# Mutating an antibody Fv against the mRNA interferase YafQ

The starting design is an antibody Fv modelled against the mRNA interferase YafQ from Lactobacillales. Nothing here comes from a binding experiment: structures and outcomes alike are predictions.

Target sequence: MKIEQTPSFKRDFKKLKKKHYDMNELKKAVETLVVQDSQRLMTKYKDHALKGQWKGYRELHIEGDWLLIYKINHEAIILTLVRTGSHDELL

Starting design: VH: EVQLVQSGAEVKKPGASVKVSCKASGYTFTDYNMHWVRQAPGQGLEWIGGIVISFDIPVYRRKFQGRVTMTADTSTSTVYMELSSLRSEDTAVYYCARYGDGSRFDVWGQGTLVTVSS VL: DVQVTQSPSSLSASVGDRVTITCRSSQSVSPLQVPPLISWYLHKPGKAPQLLIYEHSRRASGVPDRFSGSGSGTDFTLTISSLQPEDFATYYCMQANFMNFTFGQGTKVEIK

The two are predicted to dock like this:
């Protein structure tokens, strides 16, 4: 499976790193997706499908108000990291 | 030209560790995952594990969990696989392989023979 | 873990023969409902494995038309329509499901 980052995710990443977010917590969330730990996604990360204009996308909660929005392309087995940041900025 | 060049053959005793390197060239190293596959004499191909280079996230086959470590050095475009507590059944040719689009191993290293003998 | 079984384990064939190799997986759906993908590899002694088919039926760049892949669910097939001298090798299917990869045990195609 390939992991991709959108241009907007890369911008979000730089912004959060500049704001001194603990980027190791993002890495742990991505690792949980990579290994498909469904129990941890559901319990720790509150992973769920998004609705409306975000239909087909999923979000998980890294910590506090910090979200990761991602998509899985089922045909090509691609994990796309789409956005990361606060709920109010992303949604 | 996309190339994966592995370190040379190793001879080890049981209980030792081995570290095999795989140097990539001809592409953006962090855009692809790298995996390790081995073939023991008279046996088929066996996936050992892989690493998501962009996030430095290794994933190992359960059989190897606890004995294998995979790392990447982005400054040298090199992936390493270290296998510890070696046994005679770890004697094999070890390949690195790039995991590309469409869920495929599209580029392979030349292979590294690791021999474990007393 | 996922188990992948190839059939037959070996076969003998002549140049020009049609060869069919099957691959059966113990799992058709991942925990995240991502369908697993099958790829096929050719392996000769002393050489690195070579990709032939990916995403069940897509030929890799430079792979001749005589190689084709098919199947769905848990059952997949590699077909060589007219065997050539360079096709005597061991063939492996591989199931990819996220970061979980399983090779079949291999099928050795030998000259008759």
């Amino acid at each position: 499976m390939k992991i991709e980052q959108t241009p907007s995710f890369k911008r979000d990443f730089k912004k959060l790193k500049k704001k001194h977010y603990d980027m190791n917590e993002l890495k742990k969330a991505v690792e949980t997706l990579v290994v498909q730990d469904s129990q941890r996604l559901m319990t720790k990360y509150k992973d769920h499908a998004l609705k409306g204009q975000w239909k087909g996308y999923r979000e998980l909660h890294i910590e506090g108000d910090w979200l990761l929005i991602y998509k899985i392309n089922h045909e090509a087995i691609i994990l796309t990291l789409v956005r990361t940041g606060s709920h109010d900025e992303l949604l | 030209e996309v190339q994966l060049v592995q370190s040379g053959a190793e001879v080890k005793k049981p209980g030792a560790s081995v570290k095999v390197s795989c140097k990539a060239s001809g592409y953006t190293f962090t855009d692809y995952n790298m995996h390790w596959v081995r073939q023991a004499p008279g046996q088929g191909l066996e996936w050992i594990g892989g690493i998501v280079i962009s996030f430095d996230i290794p994933v190992y086959r359960r059989k190897f969990q606890g004995r294998v470590t995979m790392t990447a050095d982005t400054s040298t475009s090199t992936v390493y696989m270290e296998l510890s507590s070696l046994r005679s059944e770890d004697t094999a040719v070890y390949y690195c392989a790039r995991y590309g689009d469409g869920s495929r191993f599209d580029v392979w290293g030349q292979g590294t023979l690791v021999t474990v003998s007393s | 873990d996922v188990q992948v079984t190839q059939s037959p384990s070996s076969l003998s064939a002549s140049v020009g023969d049609r060869v069919t190799i099957t691959c059966r997986s113990s799992q058709s759906v991942s925990p995240l409902q991502v369908p697993p993908l099958i790829s096929w590899y050719l392996h000769k002694p002393g050489k690195a494995p070579q990709l032939l088919i990916y995403e069940h039926s897509r030929r890799a760049s430079g792979v001749p038309d005589r190689f084709s892949g098919s199947g769905s669910g848990t059952d997949f097939t590699l077909t060589i329509s007219s065997l050539q001298p360079e096709d005597f090798a061991t063939y492996y299917c591989m199931q990819a499901n996220f970061m979980n990869f399983t090779f079949g045990q291999g099928t050795k195609v030998e000259i008759k």

Numbering is sequential along each chain. Antibody residues are marked HC (heavy chain) or LC (light chain), and unmarked residues belong to the target.

Both chains meet at the target's first residue, M1, whose backbone hydrogen-bonds with HC N33, HC Y99 and LC F98. Beside it, HC D101 forms a salt bridge with K2. In CDR-H2, HC F55 rests on Q5, V30 and L81, while HC D56 and HC I57 lie along the helix carrying K27. CDR-L1 reaches Q36, H74 and I77.

## Trial 1: HC D101->E, HC S103->M, LC P31->S

Together, these mutations are predicted to weaken binding. In the starting design, HC D101 pairs with K2, HC S103 grazes A76 and I77, and LC P31 grazes Q36 and S38. The variant has no reliable placement, so its contacts cannot explain the loss.

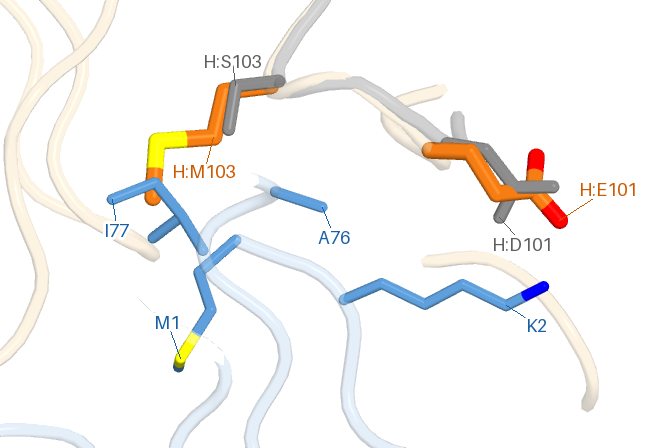
HC D101->E and HC S103->M near M1, K2, A76 and I77, overlaid on the earlier pose, with old side chains gray, new ones orange and target residues blue. Only one of the repeated predictions is pictured each time, with dashes for its possible hydrogen bonds; some don't hold up in repeat predictions, and the text doesn't count them.

## Trial 2: HC N33->E, HC D101->E, HC S103->Y

Predicted affinity decreases with this set. It alters residues that bond to M1 and K2, and the resulting pose is uncertain. HC D101->E is shared with trial 1, but neither trial isolates it. The starting design stays.

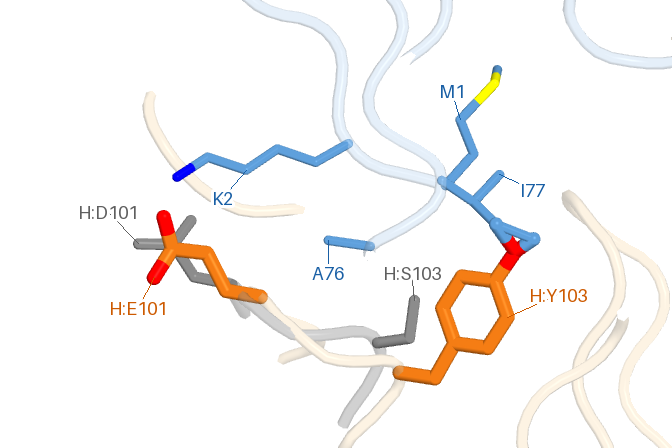
HC S103->Y and HC D101->E beside M1, K2, A76 and I77.

## Trial 3: LC P31->Y

LC P31->Y is predicted to strengthen binding greatly. Where proline only brushes Q36 and S38, tyrosine lies against S38, L41 and M42 and hydrogen-bonds to D47. Its chemistry appears well matched, with a ring to cover nonpolar helix side chains and a hydroxyl for the nearby carboxylate. This becomes the best design so far.

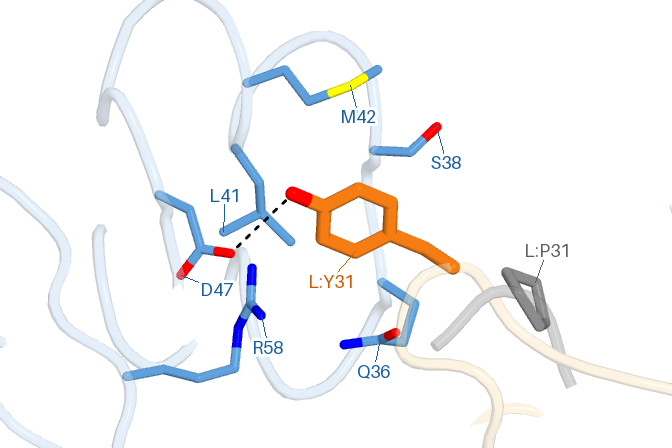
LC P31->Y with S38, L41, M42 and D47.

## Trial 4: HC F55->H

With HC F55->H, the design is predicted to bind far worse. Phenylalanine sits among Q5, F9, V30 and L81, a mostly hydrophobic patch. Histidine is probably too polar for it, although the variant gives no dependable pose to check.

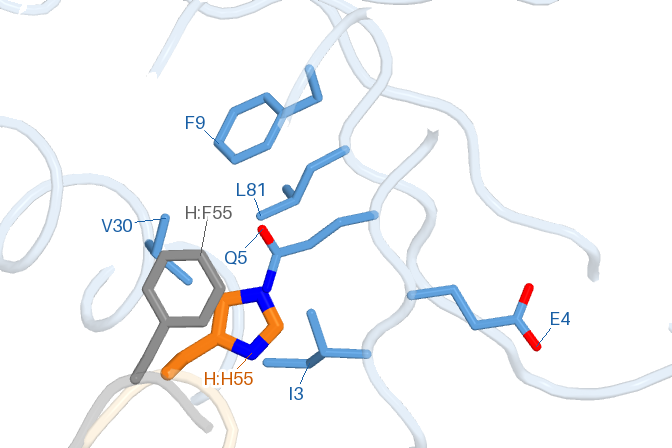
HC F55->H overlaid on the earlier pose, near I3, Q5, F9, V30 and L81.

## Trial 5: LC Y31->V

Predicted affinity decreases with LC Y31->V. Valine keeps the contact with S38 but loses L41, M42 and the hydrogen bond to D47. Like proline, it seems too short to span this surface, and it has no hydroxyl.

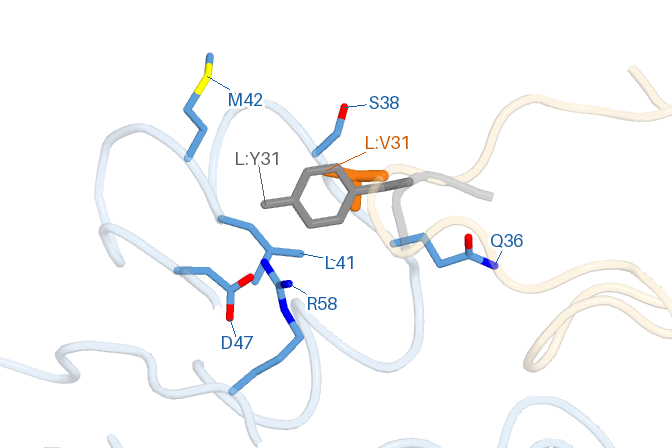
LC Y31->V with S38, L41, M42 and D47.

## Trial 6: LC F98->L

LC F98->L is predicted to weaken binding sharply. Phenylalanine fits among M1, V34, Q36 and I72 while its backbone bonds to that of M1. Leucine may fill this space less well, but the variant's position is too uncertain to tell.

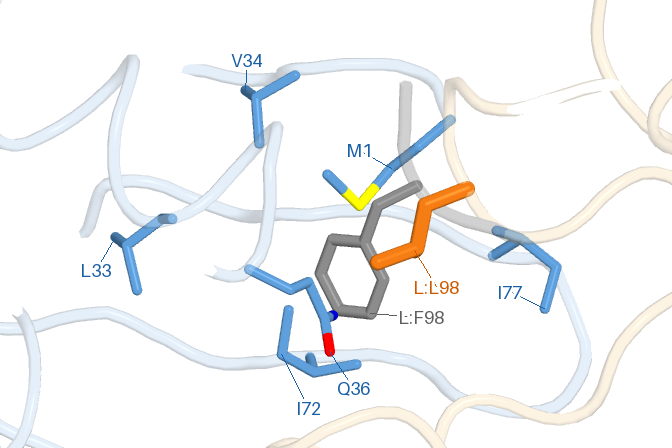
LC F98->L among M1, V34, Q36 and I72.

## Trial 7: LC P35->K, LC A96->M

This pair is predicted to bind far better. In the design from trial 3, neither position holds a consistent contact. Now LC M96 reaches I77, and LC K35 skims the same residue. LC V34 also settles against I77, and HC S103 bonds to the backbone of A76.

Better burial of the hydrophobic I77 by the longer methionine is a plausible reason, though the mutations are not tested separately. Both are carried forward.

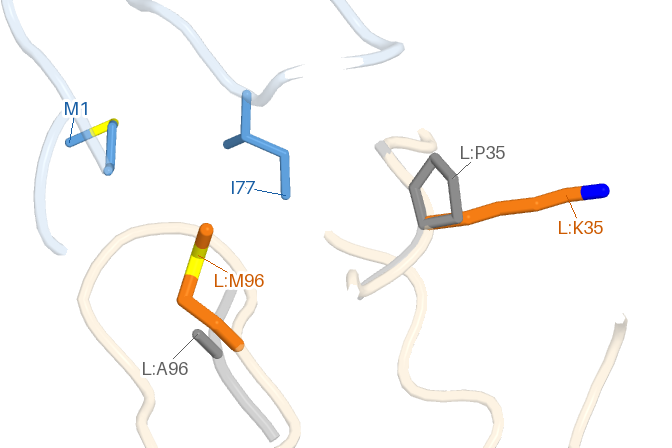
LC A96->M and LC P35->K with M1 and I77.

## Trial 8: HC S54->V, HC Y99->E, HC G102->Y

Predicted affinity increases with these three mutations. HC Y102 lies against E75 and A76, where glycine has no lasting contact. HC E99 keeps the tyrosine's packing and hydrogen bond at M1, and HC V54, like the serine, only grazes Q5. HC S103 shifts its hydrogen bond from A76 to M1.

The new ring may help by covering the target loop, and glutamate may suit the target's amino terminus, but the credit cannot be divided. All three join the best design so far.

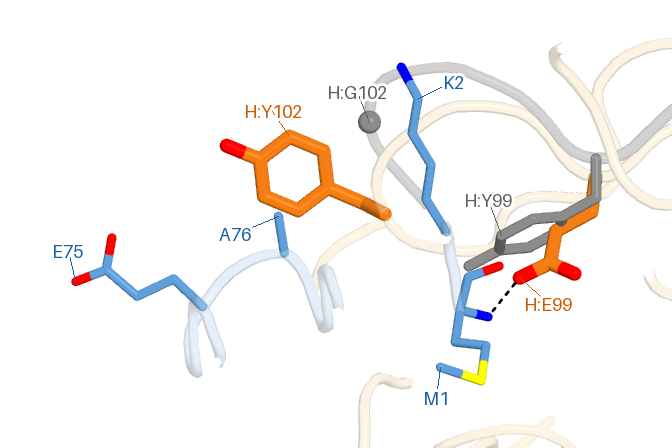
HC Y99->E and HC G102->Y with M1, K2, E75 and A76.

## Trial 9: HC F55->L

The HC F55->L variant is predicted to bind worse. Phenylalanine here spans I3, Q5, F9, V30 and L81, whereas leucine retains only I3. Taken with the histidine result, this suggests that the patch needs both breadth and hydrophobicity.

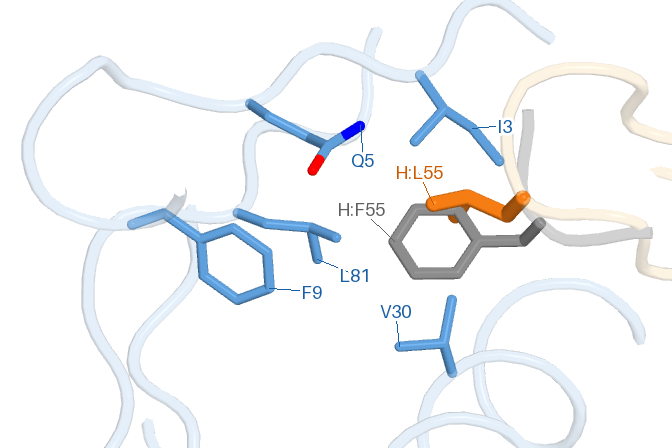
HC F55->L with I3, Q5, F9, V30 and L81.

## Trial 10: LC S30->N, LC Y31->S, LC L37->Y

Predicted affinity decreases steeply with this combination. LC Y37 keeps the contact with I77 and adds hydrogen bonds to the backbones of H74 and E75. However, LC N30 and LC S31 do not engage the target, and LC L32 loses its bond to Q36 and its packing against R58 and I72. Removing the LC Y31 ring may unseat this stretch of the loop.

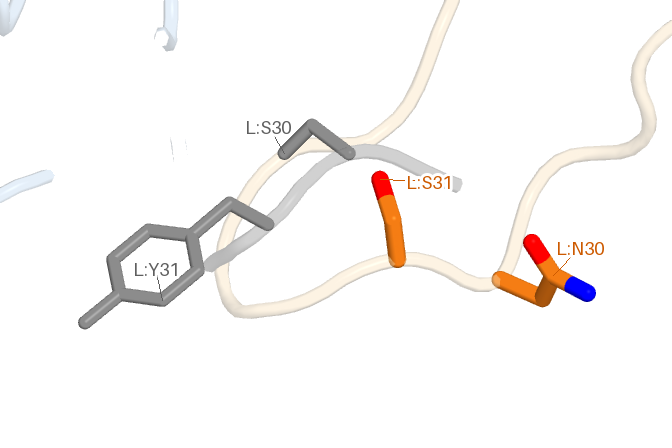
LC Y31->S and LC S30->N, with the old binder overlaid on the new pose and no target residue near enough to draw.

## Trial 11: HC Y32->H, HC N33->P, HC P58->T

These mutations are predicted to weaken binding greatly. HC P33 touches K2, but proline cannot donate the hydrogen bond that asparagine gives to M1. HC S103 loses its bond to M1 too. HC H32 and HC T58 make only glancing contacts, with K2 and E31 respectively. A looser hold on M1 is a plausible cause, though no mutation is isolated.

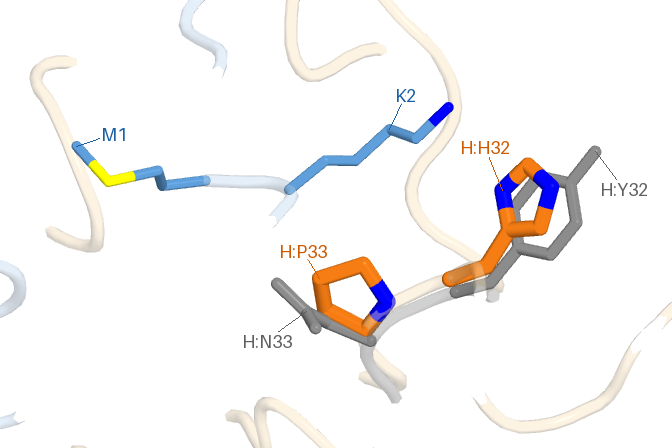
HC N33->P and HC Y32->H beside M1 and K2.

## Trial 12: LC L32->D

With LC L32->D, the design is predicted to bind much worse. Leucine nestles against Q36, R58 and I72, and its backbone bonds to Q36. Aspartate keeps I72 and gains a salt bridge with R58, but loses Q36. The charge pair probably fails to repay the lost contacts and the cost of stripping water from a carboxylate.

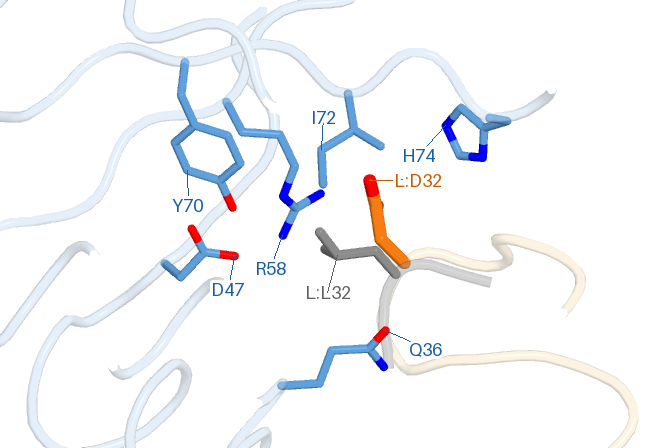
LC L32->D with Q36, D47, R58 and I72.

## Trial 13: HC F55->E, HC E99->W, LC F98->L

This set brings a large decrease in predicted affinity. It puts a charge at the position facing F9, V30 and L81, and changes two residues that hold M1. No trustworthy pose emerges. Earlier trials cast suspicion on both phenylalanine replacements, while the effect of HC E99->W remains unknown.

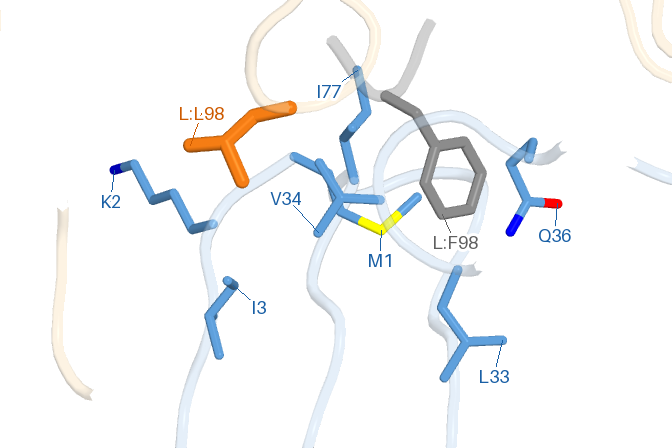
LC F98->L near M1, V34, Q36 and I77.

## Trial 14: LC F98->L

Made alone in the best design so far, LC F98->L is predicted to weaken binding. Leucine preserves the backbone hydrogen bond with M1 and the contact with Q36, but gives up packing against M1, I72 and I77. The penalty is milder than in trial 6, perhaps because contacts added since then support the pose.

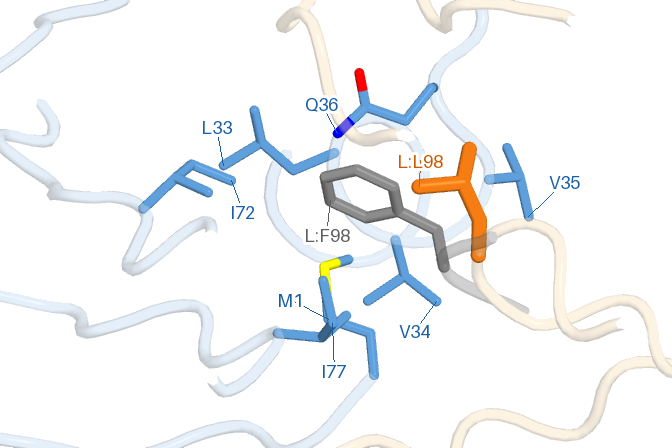
LC F98->L with M1, Q36, I72 and I77.

## Trial 15: LC Y31->L, LC L32->A, LC V34->Q

This variant is predicted to bind far worse. The original residues cover the surface from S38, L41 and M42 across to I72, H74 and I77, and none of their replacements stays in contact. Smaller side chains at two positions and a polar one at the third apparently release this part of CDR-L1.

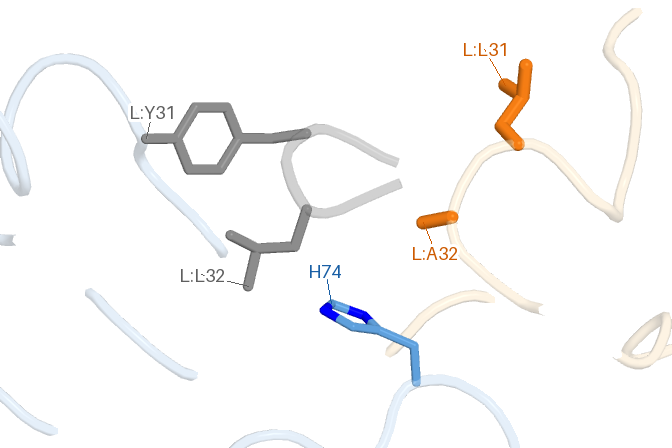
LC Y31->L and LC L32->A with H74, the old binder overlaid on the new pose.

## Trial 16: LC S30->N, LC L37->I, LC F98->W

Predicted affinity is about unchanged by these mutations. LC W98 keeps the phenylalanine's contacts, reaches L79 and hydrogen-bonds to the backbones of L33 and V34. LC N30 bonds to Q36. Meanwhile, LC I37 lacks the leucine's contact with I77, and LC M96 loses I77 as well. Gains and losses may cancel, and the set is not carried forward.

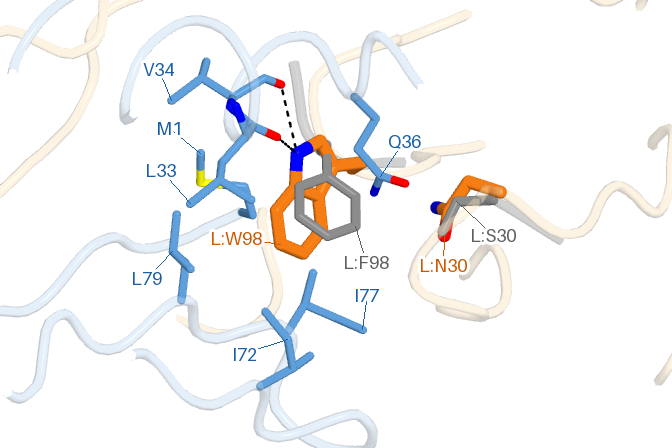
LC F98->W and LC S30->N with M1, L33, V34, Q36 and L79.

## Trial 17: HC Y102->D

HC Y102->D is predicted to weaken binding severely. It removes the ring that covers E75 and A76, and the variant cannot be placed with confidence. Since earlier designs dock with glycine here, repulsion between aspartate and E75 may add to the lost packing.

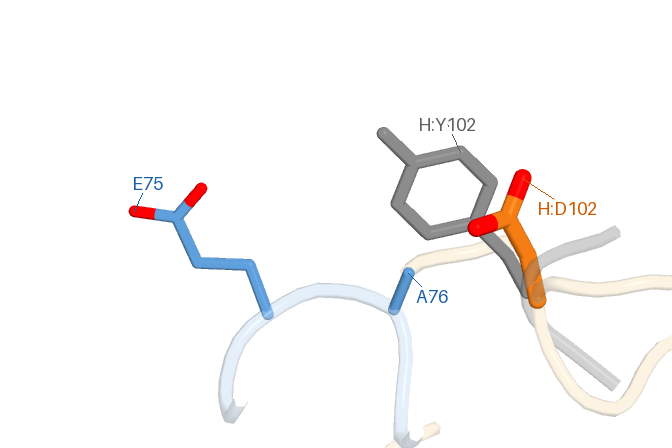
HC Y102->D overlaid on the earlier pose, beside E75 and A76.

## The final design

The best design overall comes from trial 8 and is predicted to bind far better than the start. It carries HC S54->V, HC Y99->E, HC G102->Y, LC P31->Y, LC P35->K and LC A96->M, and its interface is modelled with confidence.

Final design: VH: EVQLVQSGAEVKKPGASVKVSCKASGYTFTDYNMHWVRQAPGQGLEWIGGIVIVFDIPVYRRKFQGRVTMTADTSTSTVYMELSSLRSEDTAVYYCAREGDYSRFDVWGQGTLVTVSS VL: DVQVTQSPSSLSASVGDRVTITCRSSQSVSYLQVKPLISWYLHKPGKAPQLLIYEHSRRASGVPDRFSGSGSGTDFTLTISSLQPEDFATYYCMQMNFMNFTFGQGTKVEIK

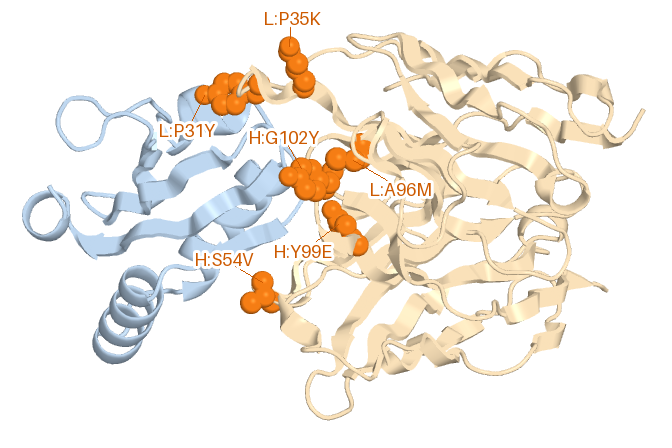
The whole final complex, with the target pale blue, the binder pale orange and side chains that differ from the start as orange spheres.

## What YafQ wants from a binder

The predictions favor aromatic side chains at four positions: tyrosine at LC 31 to cover L41 and M42 and bond to D47; phenylalanine at HC 55 for the patch around F9, V30 and L81; phenylalanine at LC 98 between M1, I72 and I77; and tyrosine at HC 102 over E75 and A76. Tryptophan at LC 98 appears tolerated in the one combination tried. Leucine is favored over aspartate at LC 32, against Q36, R58 and I72.

With less certainty, because the evidence comes from grouped mutations, they favor nonpolar cover for I77 from LC V34, LC L37 and LC M96. The same caution applies to keeping the hydrogen bonds from HC N33, HC E99 and HC S103 to M1, and the salt bridge from HC D101 to K2.

They argue against shrinking the aromatic residues or placing aspartate at LC 32 or HC 102. In these models, a new salt bridge or hydrogen bond does not raise predicted affinity when it comes at the expense of CDR-L1 packing.